Nanobody design against a group II intron maturase-specific domain-containing protein

The target is a group II intron maturase-specific domain-containing protein from a Rhodocyclaceae bacterium.

Target sequence: MKRAQADLDKVHQAQEALARITSTVRSRTFYLTVHRRGASGQWSLRWRNMGVRGGHIAWSEIEGYFDRLSPQLKGWYRKINARAISLNADEQRARASVRAASGAGRFGCQVGREPE

Starting nanobody, numbered sequentially along its chain: QVKLEESGGGLVQAGGSLRLSCAASGRTFSDYTFGWFRQTPGKERELVAAIWEGGDGTHYADSVKGRFTISRDNAKSTVYLQMNSLKPEDTAVYYCAAFNLQEVKLYWGPGTQVTVSS

A model of the two together, with the target as the first chain:
């Protein structure tokens, strides 16, 4: 329980940090935000377009703008996106570990836990 | 983990120059993106300049372009900020920061005061 929750907290801290770093670099077109699902409490990093309120943007659409970027900046965005995907996967795994440590015994062997 | 220590701050007349240094110890220096931030009382830290891992890319705030130059020396594990043509509005505490993408963590130095008079 304590270790599983600490691992989840670390992932959430990393997601927030990456979002904050991308929003402080005033390249001014695209940045990451943390989205929290109300029902599950799952956190995920998602891209947003600067100046477009409420709108998320798919990575594939962002890649469409890459023709005009320097090689270093393109590489950096790709690395950032890969890290964001990795952190989102880490969050799901850490969340599952918290559920296993805290919830499975309360329901006994109910109709299985949700598949991951 | 990386430890950062700034030096080179102080009092300087408007129009003068200062060179700030940020010594980094700990993990591999070359894997880090470094930045200089500054803060005045009552305001949030603002990015002044950044230099990417590998040293090829830099970024400057509009307010310092043409006057400040960020550089890094991987052999000495040190980042520099050359500040020329200083103005009173450049007065602030200057912080060195390091970012590693895999750790996703910003490391901060304790800061150095720069005061530009008259």

All the structures and binding effects that follow are computed predictions, and none has been measured.

1. The starting design is our first template. Its D56, in CDR2, rests against target Q72, while L106, in CDR3, has no lasting contact. Is the predicted effect of D56→E with L106→R on affinity positive, negative, or null? Negative. The variant cannot be placed reliably on the target. An added positive charge may suit this arginine-rich surface poorly, but the trial cannot separate the edits.

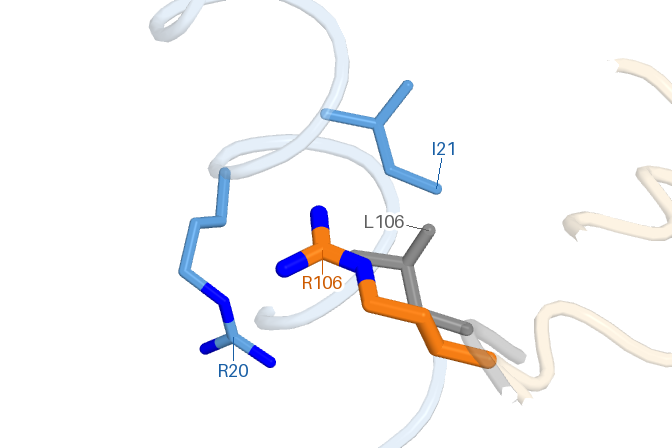
L106→R near target R20 and I21, with the old side chain gray, the new one orange and target residues blue. The close-ups each come from a single predicted structure, whose polar contacts are dashed; a bond that most other predictions lack is treated as absent in the text.

2. Binder L101, in CDR3, lies against target K79, I80 and R83, and its backbone hydrogen-bonds to R83. What does L101→R do to predicted affinity? It lowers it, and no dependable binding arrangement emerges. Arginine probably gives up greasy contact with I80 while bringing a positive charge between two others.

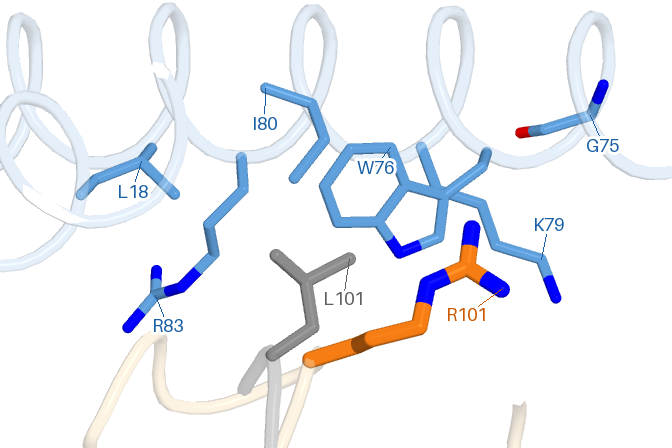
L101→R, laid onto the template's pose, near target K79, I80 and R83.

3. Binder V104, also in CDR3, nestles among target A14, A17, L18 and R83. Is predicted binding lost with V104→D? Yes, it declines, and the complex becomes uncertain. Even with R83 nearby, this patch is mostly nonpolar, so aspartate would likely shed its water for little return.

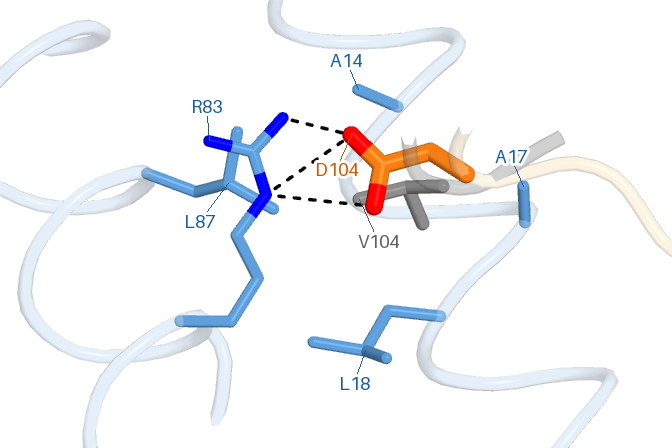
V104→D beside target A14, A17, L18 and R83.

4. Binder Q102, in CDR3, hydrogen-bonds through its backbone to target R83, and V104 occupies the patch around L18. Would you say Q102→Y with V104→D pushes predicted affinity up or down? Down, again without a trustworthy pose. The aspartate was unfavorable alone and could account for this, so we learn only that tyrosine does not rescue it.

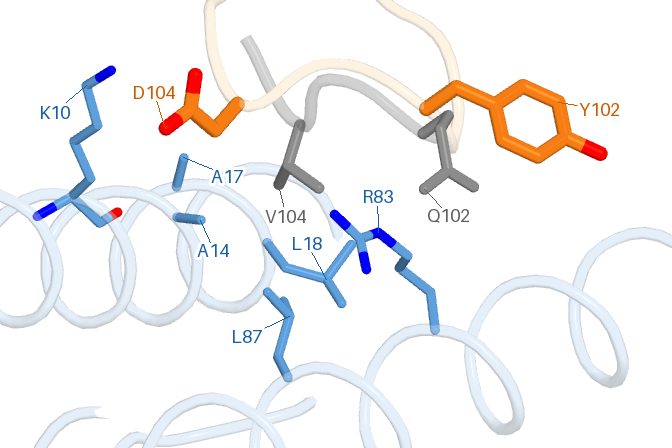
Q102→Y and V104→D, laid onto the template's pose, near target A14, A17, L18 and R83.

5. Return to binder L106, which has no regular partner on the target. Is the L106→Q variant predicted to bind less or more avidly than the template? More avidly, and it becomes the new template. Q106 meets target I21 and the pose shifts: binder F37 gains target V25, binder W52 and H59 gain L73, and L101 stops leaning on R83. The benefit may come from this reseating as much as from glutamine's own contact.

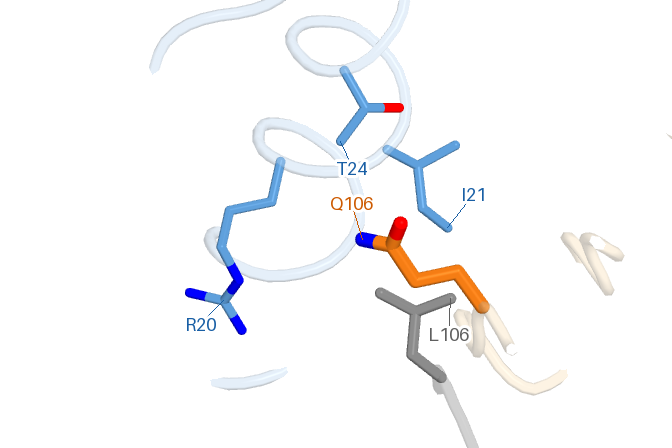
L106→Q near target R20, I21 and T24.

6. In CDR3, binder F99 now lies against target I21 and W76, while L101 touches K79 and I80 and keeps its backbone bond to R83. Is the computed effect of F99→Y with L101→M positive, negative, or null? Strongly negative, with no reliable placement. A hydroxyl may be unwelcome among nonpolar neighbors, or flexible methionine may fit less snugly than leucine. Either edit, or both, could be responsible.

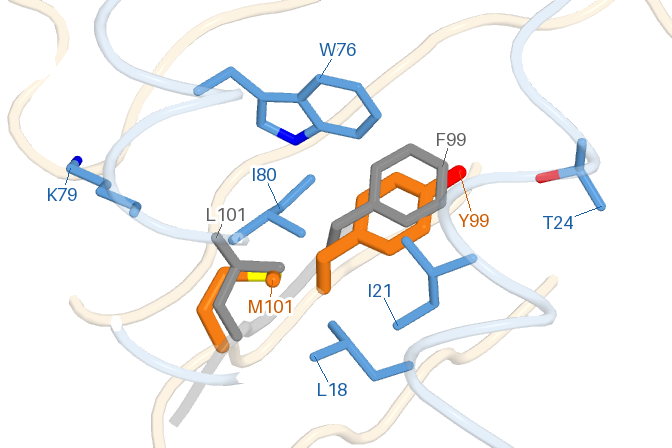
F99→Y and L101→M near target I21, W76, K79 and I80.

7. Binder E53, in CDR2, lies along target K79 and forms a salt bridge with it. What does E53→W do to predicted affinity? It lowers it sharply, leaving the binding mode unresolved. Tryptophan cannot replace the charge pairing, and its bulk may also crowd the site.

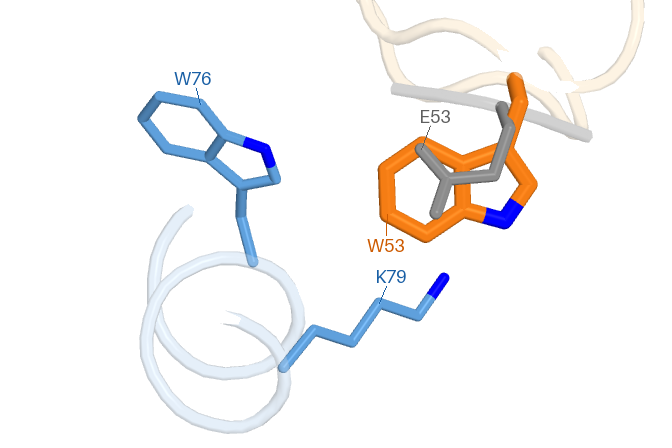
E53→W, laid onto the template's pose, near target W76 and K79.

8. Binder T33, in CDR1, only grazes target W76, while V104 sits against A14, A17 and L18. Is predicted binding lost with T33→S and V104→D together? Yes, it falls steeply, and no convincing complex forms. Charge on the nonpolar patch is again the likely cause, though serine's share is unknown.

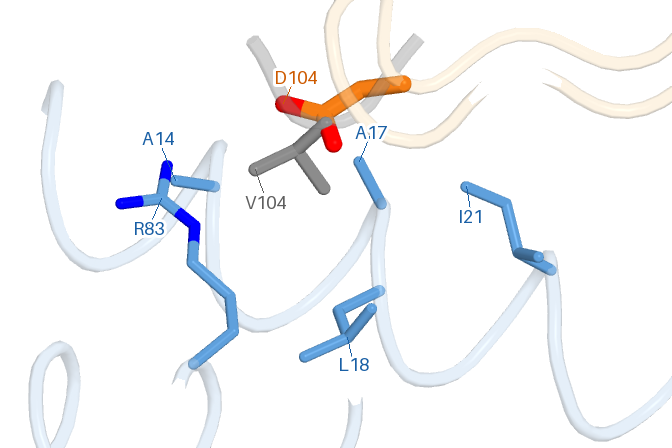
V104→D near target A14, A17, L18 and I21.

9. Consider binder L101 again, against target K79 and I80, with its backbone bonded to R83. Do you think L101→I moves predicted affinity up or down? In neither direction, it seems, so the template keeps leucine. I101 touches target L18, W76, I80 and R83, but lacks the K79 contact and the backbone bond. A branched hydrophobic residue of the same size apparently trades one adequate fit for another.

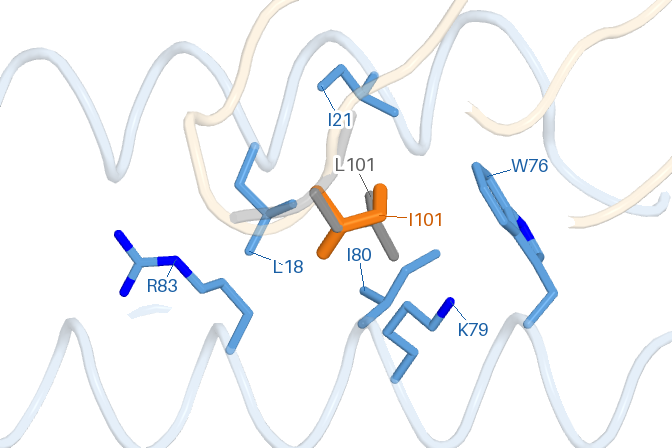
L101→I among target L18, W76, K79, I80 and R83.

10. Binder K105, in CDR3, just brushes target I21. Can you tell me whether the K105→S variant is expected to bind less or more avidly than the template? More avidly, and serine is carried forward. S105 brushes I21 just as lightly, and binder H59 loses target L73, so the contacts do not explain the gain. Perhaps a small, uncharged residue suits the loop near this positively charged target.

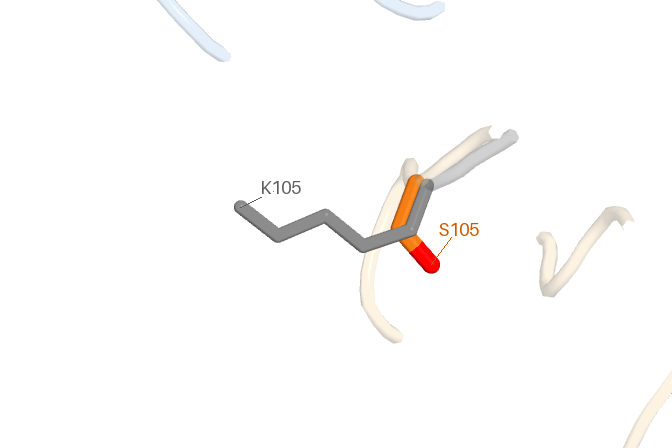
K105→S, with no target residue close enough to be drawn.

11. Binder V104 currently touches target A14, A17, L18 and R83. Is the modelled effect of V104→I on affinity positive, negative, or null? Negative, and valine stays. Isoleucine keeps those neighbors and also reaches target L87, but wider contact need not mean a better fit. Taken with the aspartate result, this suggests a site that wants a nonpolar residue and has little room to spare.

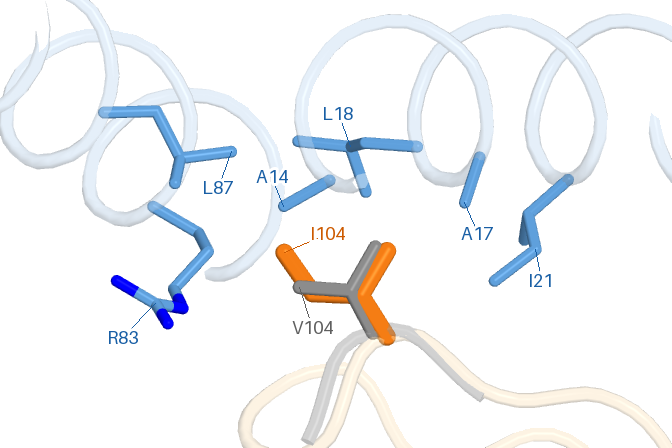
V104→I among target A14, A17, L18, R83 and L87.

12. Binder W52, in CDR2, spreads across target Q72, L73 and W76. What does W52→S do to predicted affinity? Nothing meaningful, and the template is unchanged. Serine makes no persistent contact, but binder H59 regains L73, which may compensate. For all its surface area, tryptophan seems to bring little net benefit here.

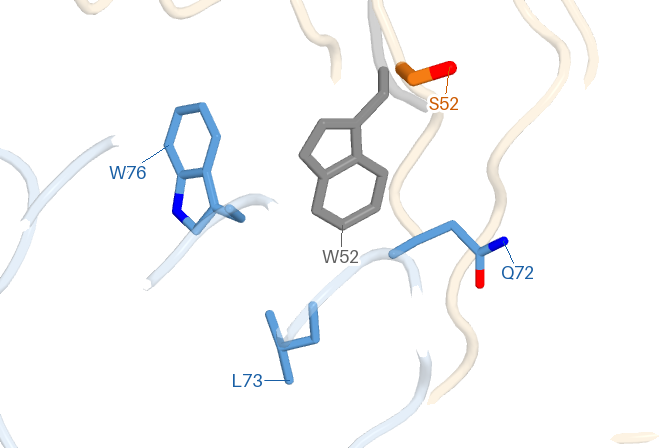
W52→S near target Q72, L73 and W76.

13. Binder L101 now contacts target W76, K79 and I80, and still bonds to R83 through its backbone. Is predicted binding lost with L101→Q? Yes, it drops heavily. Q101 keeps K79 and I80 but loses W76 and the backbone bond. Elsewhere, binder F37 gains target T24 and binder W52 loses Q72. Since isoleucine is tolerated and arginine is not, the likely problem is a polar group in a hydrophobic seat.

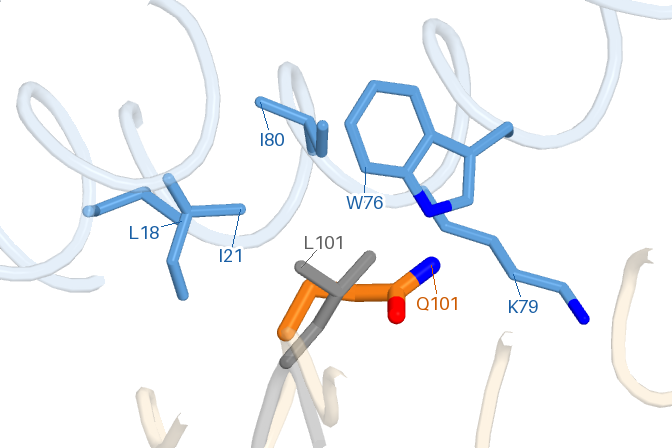
L101→Q near target W76, K79 and I80.

14. Binder Q106 rests on target I21. In your view, does Q106→L, restoring the starting residue, push predicted affinity up or down? Down, so glutamine remains. Leucine also touches I21, and binder L101 regains contact with R83. However, L101 loses W76, binder W52 loses L73, and the salt bridge from binder E53 to target K79 breaks. This supports the idea that position 106 influences how the whole nanobody sits.

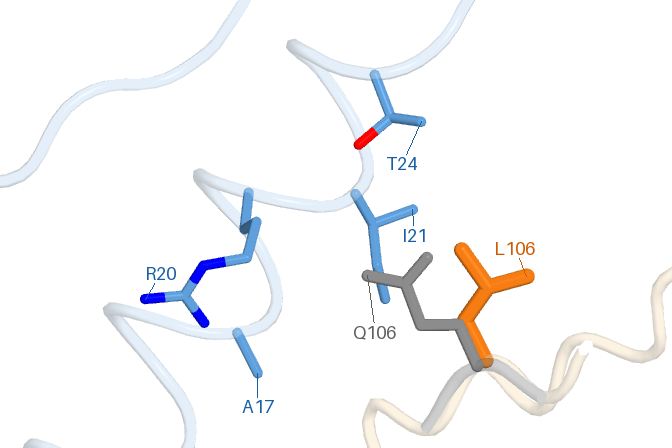
Q106→L near target A17, R20, I21 and T24.

15. Binder Q102 holds target R83 through a backbone hydrogen bond. Is the variant with Q102→Y alone predicted to bind less or more avidly than the template? Less avidly. Tyrosine preserves the bond and adds contact with R83. Aromatic rings often pair well with arginine, and the contacts offer no explanation for the decline.

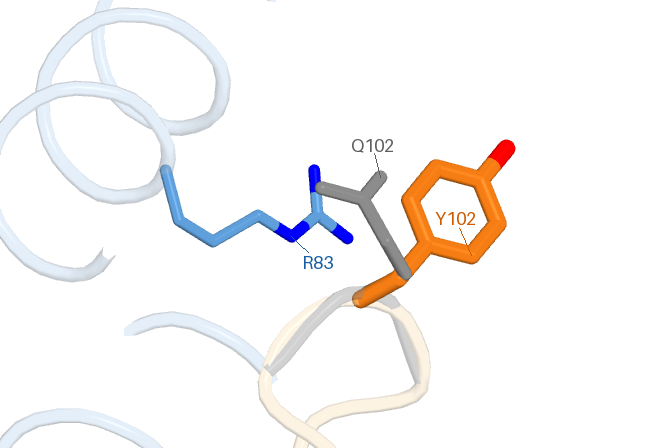
Q102→Y beside target R83.

16. Binder S105 makes only glancing contact with target I21. Is the predicted effect of S105→F positive, negative, or null? Negative, by a large margin. Phenylalanine also merely skims I21, so the contacts again tell us little. With serine favored over both lysine and phenylalanine, small size may matter, perhaps for the shape of CDR3.

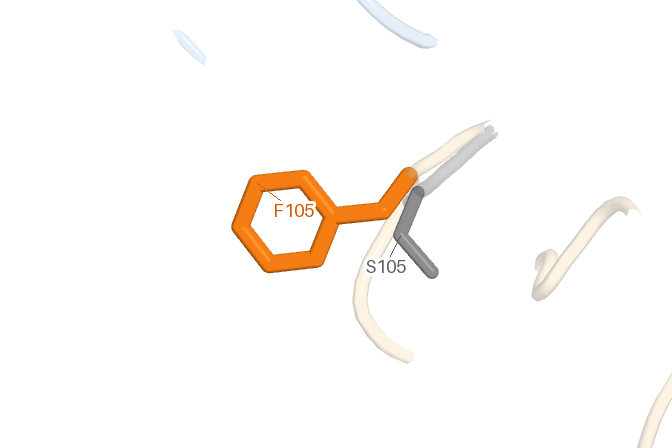
S105→F, with no target residue near enough to be drawn.

17. Binder D56 now touches target Q72 only faintly. What does D56→Y do to computed affinity? It lowers it. Tyrosine grazes Q72 and K79 without settling against either. The edit also removes a negative charge near K79, which plausibly costs more than the ring returns.

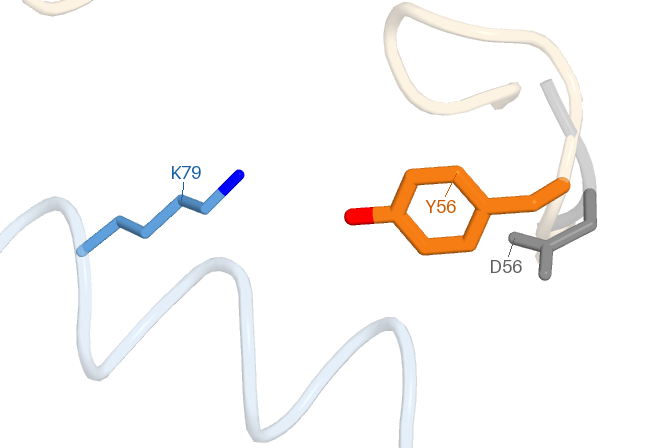
D56→Y near target K79.

18. In CDR2, binder W52 covers target Q72, L73 and W76, while G54 has no stable contact. Is predicted binding lost with W52→F and G54→S? No, it is gained, and greatly, so both edits enter the template. F52 keeps the same partners, S54 stays clear of the target, and binder H59 returns to L73. The smaller ring may fit better, or serine may steady the loop, but neither edit is tested alone.

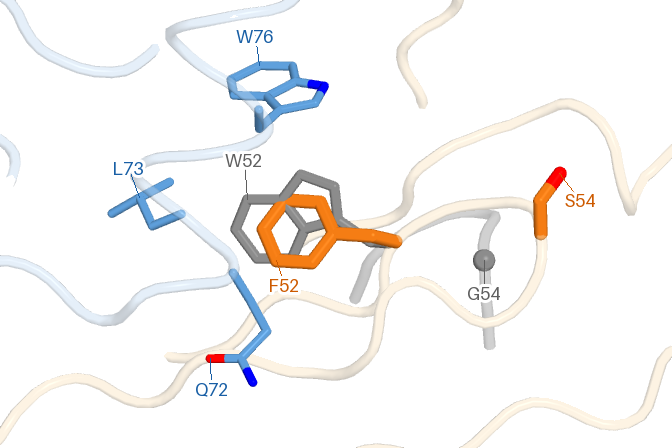
W52→F and G54→S near target Q72, L73 and W76.

19. In this template, binder D56 forms a salt bridge with target K79. Would you expect D56→E to push predicted affinity up or down? Neither, it seems, and aspartate stays. Glutamate keeps the bridge, suggesting that charge matters more than length here. That points toward L106→R as the trouble in trial 1, although the template was different then.

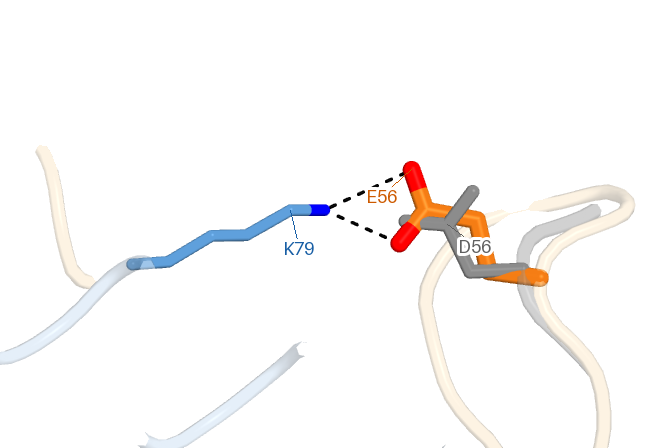
D56→E beside target K79.

The best design overall comes from trial 18 and carries W52→F, G54→S, K105→S and L106→Q. It is predicted to bind far better than the starting nanobody, with a confidently modelled interface.

Final sequence: QVKLEESGGGLVQAGGSLRLSCAASGRTFSDYTFGWFRQTPGKERELVAAIFESGDGTHYADSVKGRFTISRDNAKSTVYLQMNSLKPEDTAVYYCAAFNLQEVSQYWGPGTQVTVSS

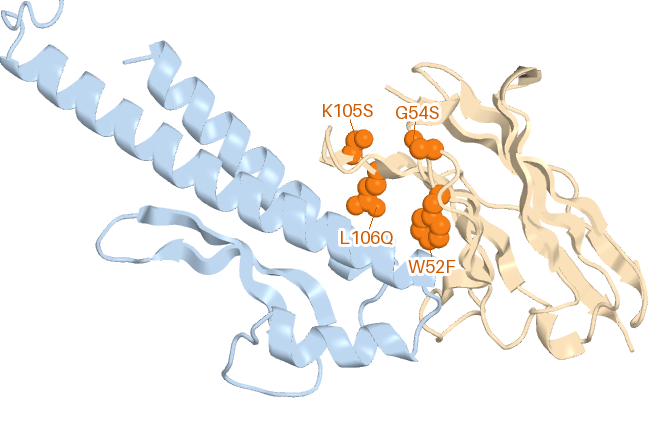
The whole final complex, with the target pale blue, the binder pale orange and side chains that differ from the start as orange spheres.

What, then, does this target want? The predictions favor well-fitted hydrophobic side chains from CDR3 against its helices: valine at binder 104 for target A14, A17 and L18, and leucine or isoleucine at 101 for W76 and I80. Binder F99, never edited alone, covers target I21, V25 and W76, while the backbones of L101 and Q102 hold R83. Beside this core, the predictions favor a small residue at 105 and glutamine at 106.

In CDR2, they favor acids facing target K79, with glutamate at 53 and either aspartate or glutamate at 56. They also favor the pairing of F52, against target Q72, L73 and W76, with S54. Untested contacts complete the interface: binder H59 meets target S70 and L73, and framework residues F37, W108 and E44 meet V25, T24 and R28 respectively, the last through a salt bridge.

The predictions argue against arginine or glutamine at binder 101, charge or extra bulk at 104, long or bulky side chains at 105, and the aromatic replacements tried at 53, 56 and 102. On this surface, they reward fit and complementary charge more consistently than added contact.